# An antibody Fv against a molybdopterin synthase sulfur carrier subunit

The starting design was an antibody Fv set against the strands and loops of its target, the molybdopterin synthase sulfur carrier subunit from Pseudomonadota.

Target: MIRILYFASLRERLGSDGETVSDAPGSVAALRAALAARGGDWQQAFAGDQRVLVAVNQEMADDASLLKDGDEVGFFPPVTGG

Starting design: VH: QVQLQESGPGLVAPSQSLSITCTVSGFSLSSSNVNWVRQPPGKGLEWLGMIRPNGSTNYNSALKSRLSISKDNSKSQVFLKMNSLHTDDTARYYCARNFGLGMGYWGQGTTLTVSS VL: DIVLTQSPASLSASVGETVTITCRASGNIGHNLAWYQQKQGKSPQLLVYYTDFLADGVPSRFSGSGSGTQYSLKINSLQPEDFGSYYCQHNYKGLSTFGGGTKLEIK

Predicted complex (target, then binder):
């Protein structure tokens, strides 16, 4: 079971602060693909040209990062630089 | 609601050891990291270390040889131990949990005075 | 270890002014920079994380920016409650340090 948290403007875009996924994907890449496969707002947020950032257990991660039961995955909108 | 509370001995003699407990509620230590930070009187913040959900730790490199962080998930407690205390270890000690990628939840802190 | 050099060390300003506090890292920290406010006798409060994300409840007059080794916190239209101390902090690759702090005082 994976706990997902959405941060910053991503919360408004998805209408959600977070959710739990019972079937833990093996990696961040797999989780991102599963979320994008929902279509709609989820596809727009997680589709390839929109690079939402990811953290695993409050540390920055990447698509290759492995996930295990009990992990917390945070998603953030892209940084808009100064 | 997320809460953290530090408790410690208050006063300790030099060369002895410190043990401070952080008791948490409103979240699980199996899914969150916890940081320790101290602040000497009138001075800035100094990060001491952190413990991850899996129990792995990282420490401030200058203090690493004297620090140990551990936890008991079932008691919702995180422990900070520091050996060979000096008077300049006098500070307020905080535990903190992340919100996103910053420390968004802090305890009130507990004061340690190291004095003969 | 990454050293954060924060400037200025102290700053006097009037209500309604705009101020900028800077934080320079001794190496690239990949946007892993947070800002905290601390009022005298209180615990620090998170303002900004990962360069420019506002923590919940933080007014929009606060904004962060930067990349690589150079980062800033901007406070537009200062309010009386904004006076206090400000710290930057990095949390890059599982390690962390704080800047030396900036004391913001009412002029």
């Amino acid at each position: 079971m994976i706990r997902i948290l959405y941060f910053a403007s991503l919360r408004e875009r998805l209408g959600s602060d977070g959710e739990t996924v019972s079937d833990a994907p093996g990696s961040v890449a797999a989780l991102r693909a599963a979320l994008a496969a929902r279509g709609g707002d989820w596809q727009q947020a997680f589709a390839g040209d929109q690079r939402v950032l990811v953290a695993v257990n409050q540390e920055m991660a990447d698509d290759a990062s492995l996930l295990k039961d009990g992990d917390e995955v945070g998603f953030f909108p892209p940084v808009t630089g100064g | 609601q997320v809460q953290l509370q530090e408790s410690g001995p208050g006063l300790v003699a030099p060369s002895q050891s410190l043990s401070i407990t952080c008791t948490v509620s409103g979240f699980s230590l199996s899914s969150s990291n916890v940081n320790w930070v101290r602040q000497p009187p009138g001075k800035g913040l100094e990060w001491l270390g952190m413990i991850r959900p899996n129990g792995s730790t990282n420490y401030n490199s200058a203090l690493k040889s004297r620090l140990s962080i551990s936890k008991d998930n079932s008691k919702s407690q995180v422990f900070l131990k520091m050996n060979s205390l000096h008077t300049d270890d006098t500070a307020r000690y905080y535990c903190a949990r992340n919100f996103g990628l910053g420390m968004g939840y802090w305890g009130q802190g507990t004061t340690l005075t190291v004095s003969s | 270890d990454i050293v954060l050099t924060q400037s200025p060390a102290s700053l006097s300003a009037s209500v309604g002014e705009t101020v900028t506090i800077t934080c320079r890292a001794s190496g690239n920290i990949g946007h892993n920079l947070a800002w905290y406010q601390q009022k005298q006798g209180k615990s620090p409060q998170l303002l900004v994380y990962y360069t420019d994300f506002l923590a919940d409840g933080v007014p929009s007059r606060f904004s962060g920016s930067g990349s690589g080794t150079q980062y800033s916190l901007k406070i537009n239209s200062l309010q009386p409650e904004d006076f206090g101390s400000y710290y930057c902090q990095h949390n890059y690759k599982g390690l962390s340090t704080f800047g030396g702090g900036t004391k913001l005082e009412i002029k």

Residues marked HC (heavy chain) or LC (light chain) are the binder's, numbered sequentially along each chain; all others are the target's. The heavy chain met the Asn57–Met60 loop and reached Phe7 and Phe76 with CDR-H3. The light chain's CDR-L2 covered Phe76, Pro77 and Val79. Salt bridges joined HC Arg52 to Glu59, HC Arg97 to Glu72 and LC Asp56 to Arg11.

Nothing was measured in a lab: every structure and outcome here was a computed prediction. Each candidate was built on the best design so far, the incumbent, and compared with it.

## The surface around Phe76

The first candidate changed LC Tyr50 to Thr and LC Phe53 to Trp. The tyrosine had rested on Leu53, Met60 and Val79, the phenylalanine on Ala8, Phe76 and Pro77. Predicted affinity was far lower, and no reliable pose emerged. Shrinking one side chain while enlarging its neighbor may have spoiled the fit.

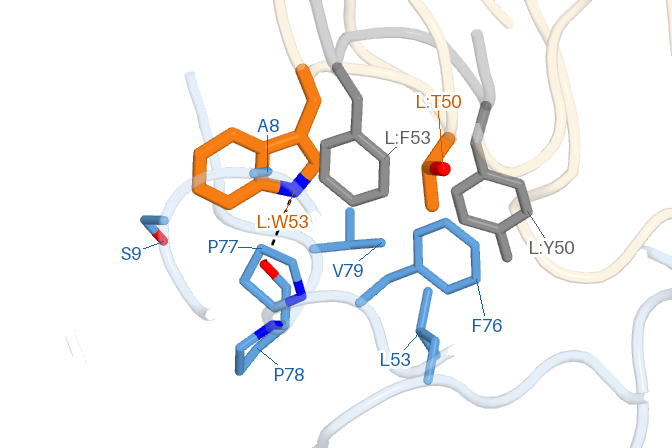
LC Phe53 to Trp and LC Tyr50 to Thr near Leu53, Phe76 and Val79, with old side chains gray, new ones orange and target residues blue. Each close-up shows one of several predicted models, with close polar atoms joined by dashes; the text counts only contacts that most of the models share.

Next came HC Ser31 to Ile, HC Arg97 to Lys, HC Leu101 to Val and LC Phe53 to Leu. The serine had only grazed the target, while the others supplied the Glu72 salt bridge and packing around Phe76. Predicted affinity fell sharply. With no dependable pose, the cause stayed unclear, though shorter side chains may have left gaps.

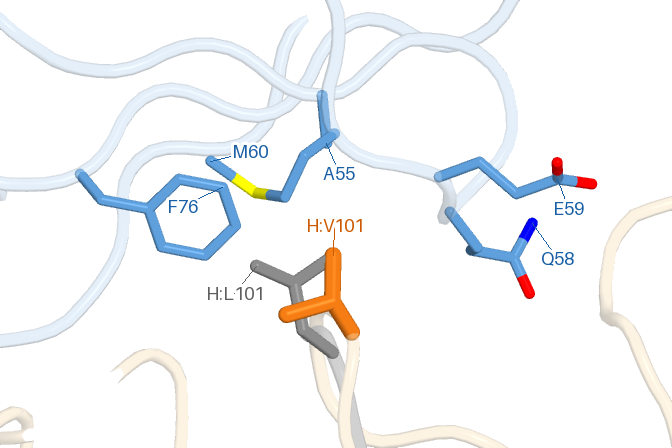
HC Leu101 to Val beside Glu59, Met60 and Phe76.

Another candidate combined HC Asn33 to Gly, HC Asn98 to Leu, LC Tyr49 to Ile and LC Tyr50 to Asn. Both asparagines had contacted Gln58; the tyrosines had covered Phe76 and the Leu53 patch, respectively. Predicted affinity was again much lower, and the complex could not be placed with confidence. Losing two amides and two rings probably disturbed both regions.

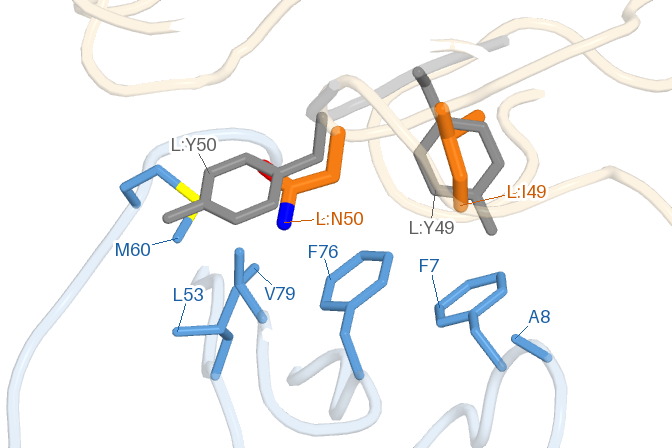
LC Tyr50 to Asn and LC Tyr49 to Ile near Leu53, Met60 and Phe76.

## The Asn57–Met60 loop and its neighbors

HC Ser31 to Asn was paired with LC Asn91 to Lys. The serine had brushed Asn57, Gln58, Gly70 and Glu72, and the asparagine had no consistent contact. Predicted affinity was higher, making this the incumbent. HC Asn31 hydrogen-bonded to the backbone of Gly70, and HC Asn98 to that of Gln58. LC Lys91 made no lasting contact, so the amide's extra reach seemed the likelier explanation.

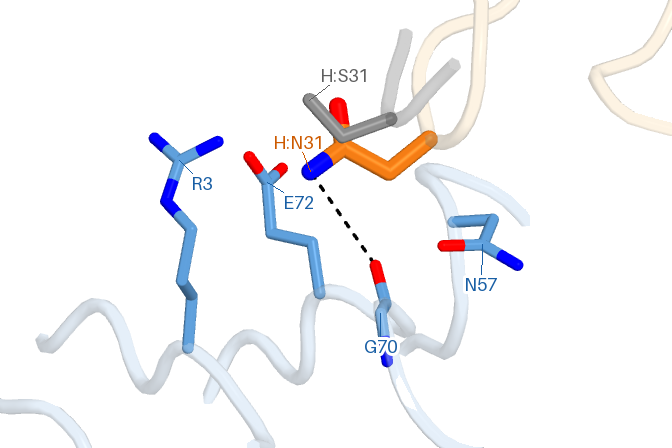
HC Ser31 to Asn near Asn57, Gly70 and Glu72.

The following candidate carried HC Pro53 to Phe, HC Arg97 to Trp, HC Gly100 to Arg and LC Lys93 to Arg. The proline had leaned on Asn57 and the arginine had paired with Glu72; the glycine and lysine made only glancing contacts. Predicted affinity dropped steeply, with no credible pose. So much added bulk may have crowded the interface.

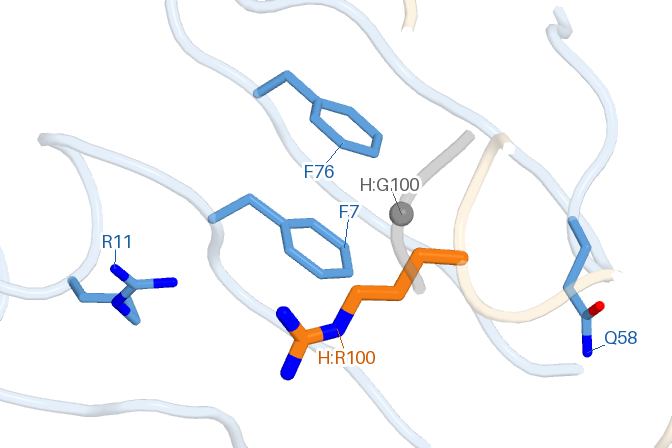
HC Gly100 to Arg near Phe7, Gln58 and Phe76.

HC Asn33 to Gln was tested alone, at a CDR-H1 position whose backbone hydrogen-bonded to Gln58. Predicted affinity rose, and the change was kept. The same backbone bond persisted, so the contacts did not explain the gain.

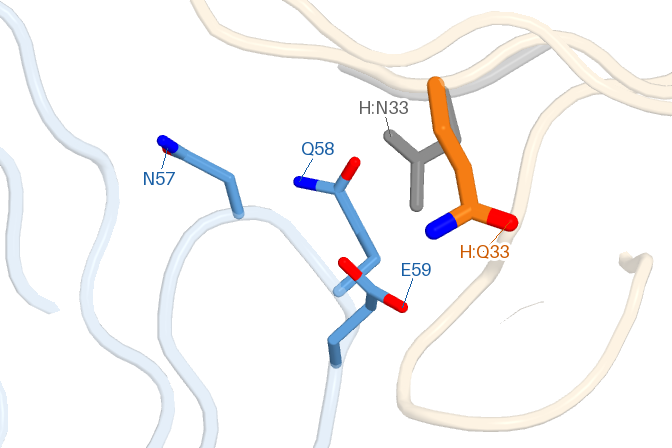
HC Asn33 to Gln beside Asn57, Gln58 and Glu59.

Then came HC Pro53 to Ser, HC Leu101 to Ile and LC Phe53 to His. The proline had touched Asn57; the leucine, Glu59, Met60 and Phe76; the phenylalanine, Ala8, Phe76 and Pro77. This candidate had higher predicted affinity and became the incumbent. HC Ser53 hydrogen-bonded to Asn57, HC Ile101 kept Met60 and Phe76, and LC His53 stayed on Phe76 and Pro77 while bonding to the latter's backbone. HC Ser32 also gained a bond to Gln58. The added polar contacts plausibly helped, though no change was isolated.

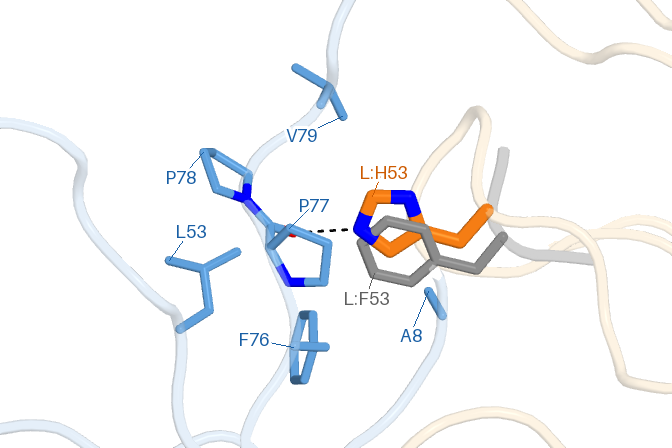
LC Phe53 to His beside Ala8, Phe76 and Pro77.

## CDR-H3 and the Phe7 patch

One candidate brought together HC Gly100 to Phe, HC Ile101 to Leu, HC Met103 to Ile and LC Asp52 to Ala. The glycine had skimmed Phe7 and Gln58, the isoleucine lay on Met60 and Phe76, and the methionine had no stable contact. The aspartate had touched Val79 and bonded to the Thr80 backbone. Predicted affinity went up, and all four changes were carried forward. HC Phe100 now lay across Phe7, Ala55, Gly74 and Phe76, probably covering hydrophobic surface that glycine had left bare. HC Leu101 met Glu59 and Phe76, LC Ala52 retained Val79, and HC Gln33 bonded to Glu59 and the Asn57 backbone.

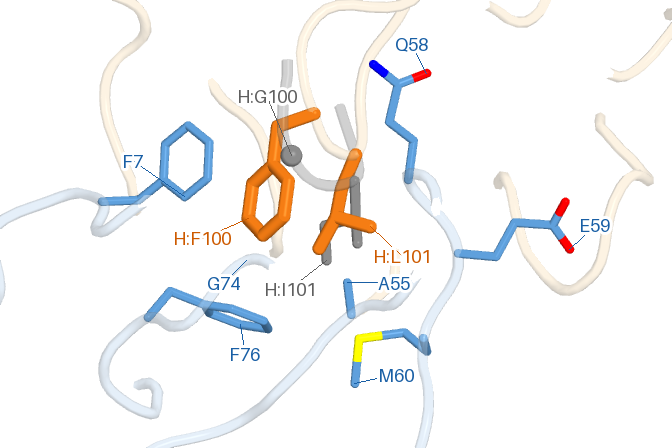
HC Ile101 to Leu and HC Gly100 to Phe among Phe7, Ala55, Gly74 and Phe76.

HC Gln33 to His, HC Asn98 to Gln, HC Phe100 to Val and LC His53 to Tyr followed. The old residues had engaged, in order, Asn57 and Glu59, the edge of Gln58, the Phe7 patch, and Ala8 and Pro77. The result was far lower predicted affinity. HC His33 lost the Glu59 bond, and HC Val100 reached only Phe7 and Phe76. Those losses apparently outweighed new backbone bonds from HC Gln98 and LC Tyr53.

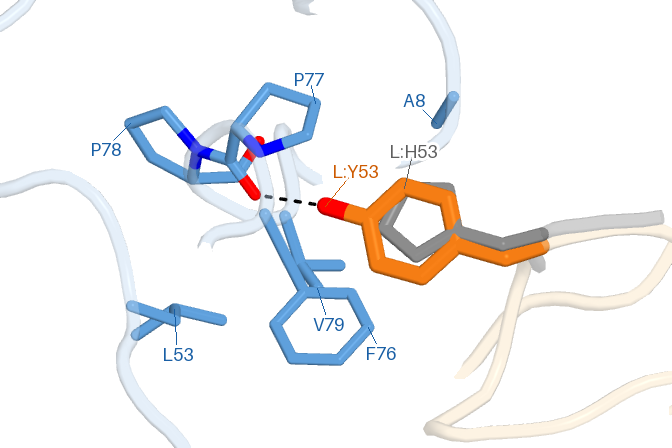
LC His53 to Tyr near Ala8, Phe76, Pro77 and Val79.

The next set was HC Phe100 to Leu, LC Tyr49 to Lys, LC Tyr50 to Asp and LC Tyr92 to Asp. Between them, these rings had covered the Phe7 patch, Leu53, Met60 and Val79, with LC Tyr49 contributing little. Predicted affinity plunged, and no trustworthy pose remained. Charged groups probably suited this oily surface poorly.

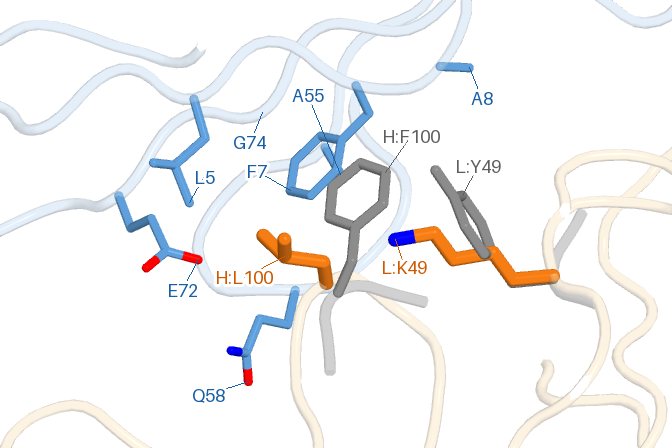
HC Phe100 to Leu and LC Tyr49 to Lys near Phe7, Ala8 and Ala55, overlaid on the earlier design's pose.

Another candidate took HC Arg52 to Tyr, HC Phe99 to Trp, HC Phe100 to Gly and LC Tyr49 to Lys. The arginine had paired with Glu59, both phenylalanines had pressed on Phe7, and the tyrosine had just reached Phe7 and Ala8. Predicted affinity was much lower, and the pose uncertain. Earlier designs had docked with glycine there, so the lost salt bridge or the other changes probably contributed.

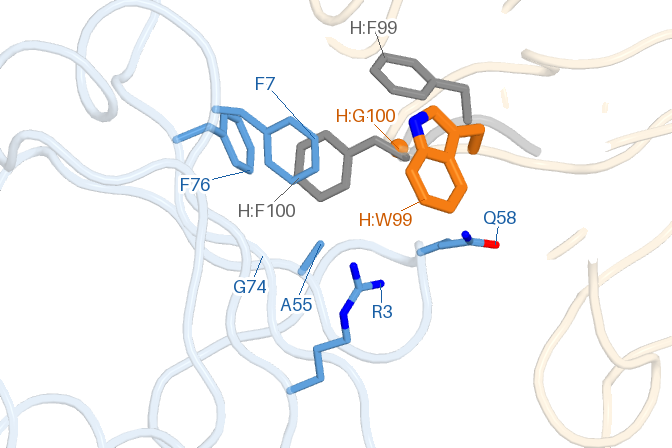
HC Phe100 to Gly and HC Phe99 to Trp near Phe7, Gly74 and Phe76, overlaid on the earlier design's pose.

## Around Gln58, Phe76 and Met60

HC Ser53 to Pro came with HC Arg97 to Thr. By then the serine had no regular contact, and the arginine merely brushed Gln58. Higher predicted affinity made this the incumbent. Neither new residue held a contact, but HC Ser32 and the HC Gln33 backbone regained bonds to Gln58, and HC Asn98 settled against it. The benefit was probably indirect, through how the loops sat.

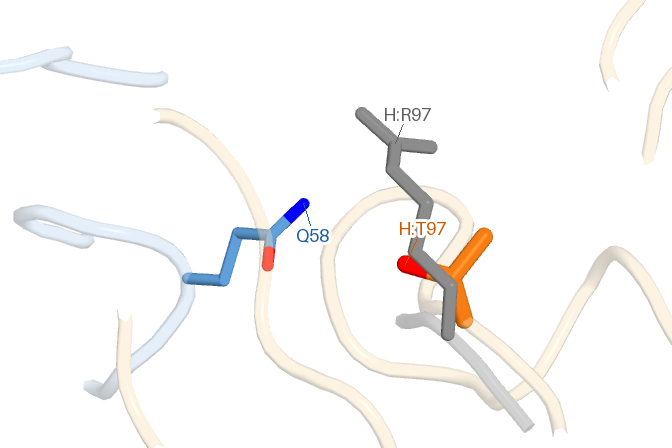
HC Arg97 to Thr near Gln58.

HC Asn98 to Thr altered only a residue that both lay against Gln58 and hydrogen-bonded to it. Predicted affinity fell a long way. Threonine kept a bond but lost the packing, and the bonds from HC Ser32 to Gln58 and HC Gln33 to Glu59 disappeared. Asparagine's particular shape seemed to support this network, consistent with the earlier leucine and glutamine candidates.

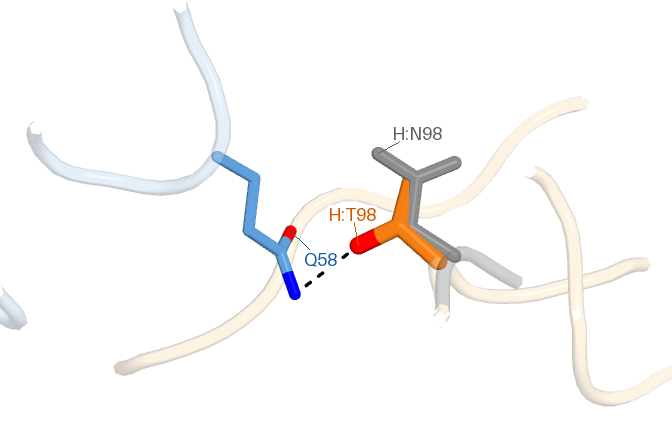
HC Asn98 to Thr beside Gln58.

HC Phe100 to Gln, another single change, replaced the ring spanning Phe7, Ala55, Gly74 and Phe76. Predicted affinity came out far lower. Glutamine reached only Phe7, and HC Gln33 lost its Glu59 bond. A flexible polar chain was apparently a poor substitute for a broad aromatic face.

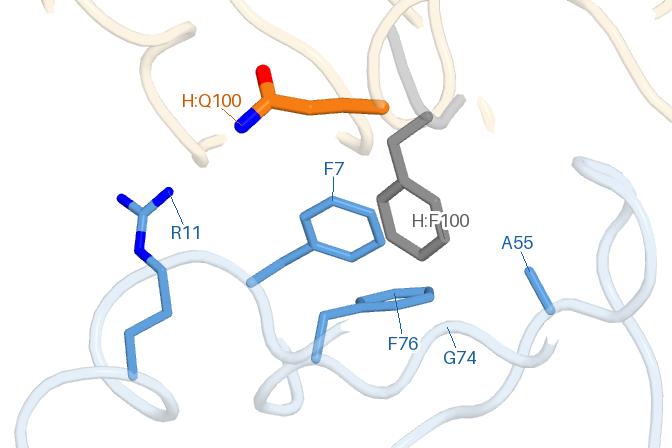
HC Phe100 to Gln among Phe7, Ala55, Gly74 and Phe76.

A further candidate joined HC Met50 to Leu, LC Asn32 to Leu and LC Tyr50 to Ile. The first two residues had grazed Glu59 and Met60, respectively, while the tyrosine spanned Leu53, Met60, Phe76 and Val79. Here predicted affinity was much lower. LC Leu32 picked up Met60, but LC Ile50 held only Phe76, and LC Ala52 and LC Tyr92 lost their packing. Hydrophobicity without the ring's reach was probably insufficient.

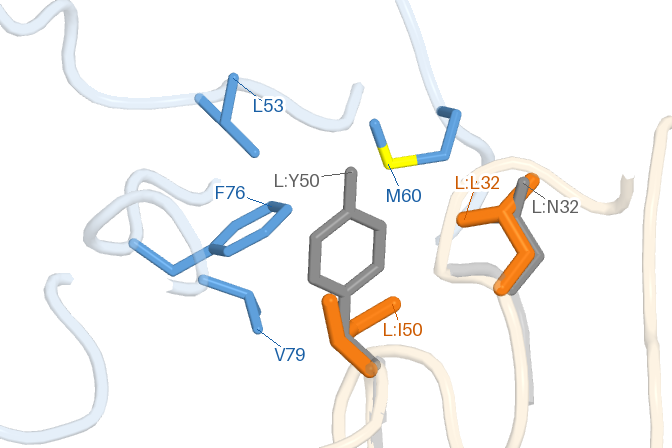
LC Tyr50 to Ile and LC Asn32 to Leu near Leu53, Met60, Phe76 and Val79.

## The whole interface

The best design was the one that introduced HC Thr97. It also differed from the start by HC Asn31, HC Gln33, HC Phe100, HC Ile103, LC Ala52, LC His53 and LC Lys91. Its predicted affinity was far higher than the starting design's, and its interface was modelled with confidence.

Final design: VH: QVQLQESGPGLVAPSQSLSITCTVSGFSLSNSQVNWVRQPPGKGLEWLGMIRPNGSTNYNSALKSRLSISKDNSKSQVFLKMNSLHTDDTARYYCATNFFLGIGYWGQGTTLTVSS VL: DIVLTQSPASLSASVGETVTITCRASGNIGHNLAWYQQKQGKSPQLLVYYTAHLADGVPSRFSGSGSGTQYSLKINSLQPEDFGSYYCQHKYKGLSTFGGGTKLEIK

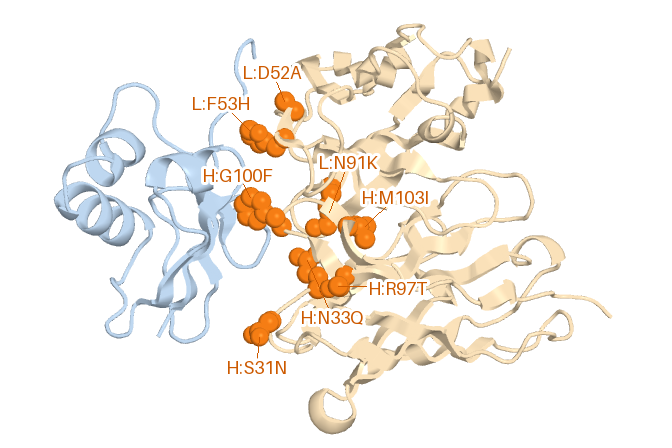
The final complex, with the target pale blue, the binder pale orange and side chains differing from the start as orange spheres.

The predictions favored aromatic cover for the target's hydrophobic face: HC Phe99 and HC Phe100 over the Phe7 patch, LC Tyr50 across Leu53, Met60, Phe76 and Val79, and LC Tyr92 on Met60. HC Leu101 added aliphatic packing, while LC His53 offered a compact ring able to bond to the Pro77 backbone.

Around Gln58 and Glu59, they favored neutral hydrogen-bonding residues at HC Ser32, HC Gln33 and HC Asn98. The salt bridges of HC Arg52 to Glu59 and LC Asp56 to Arg11 persisted, whereas the one to Glu72 proved dispensable. The clearest things to avoid, each tested alone, were trading HC Phe100 for a polar chain and HC Asn98 for threonine. Every candidate that replaced LC Tyr50 also had far lower predicted affinity, though always alongside other changes.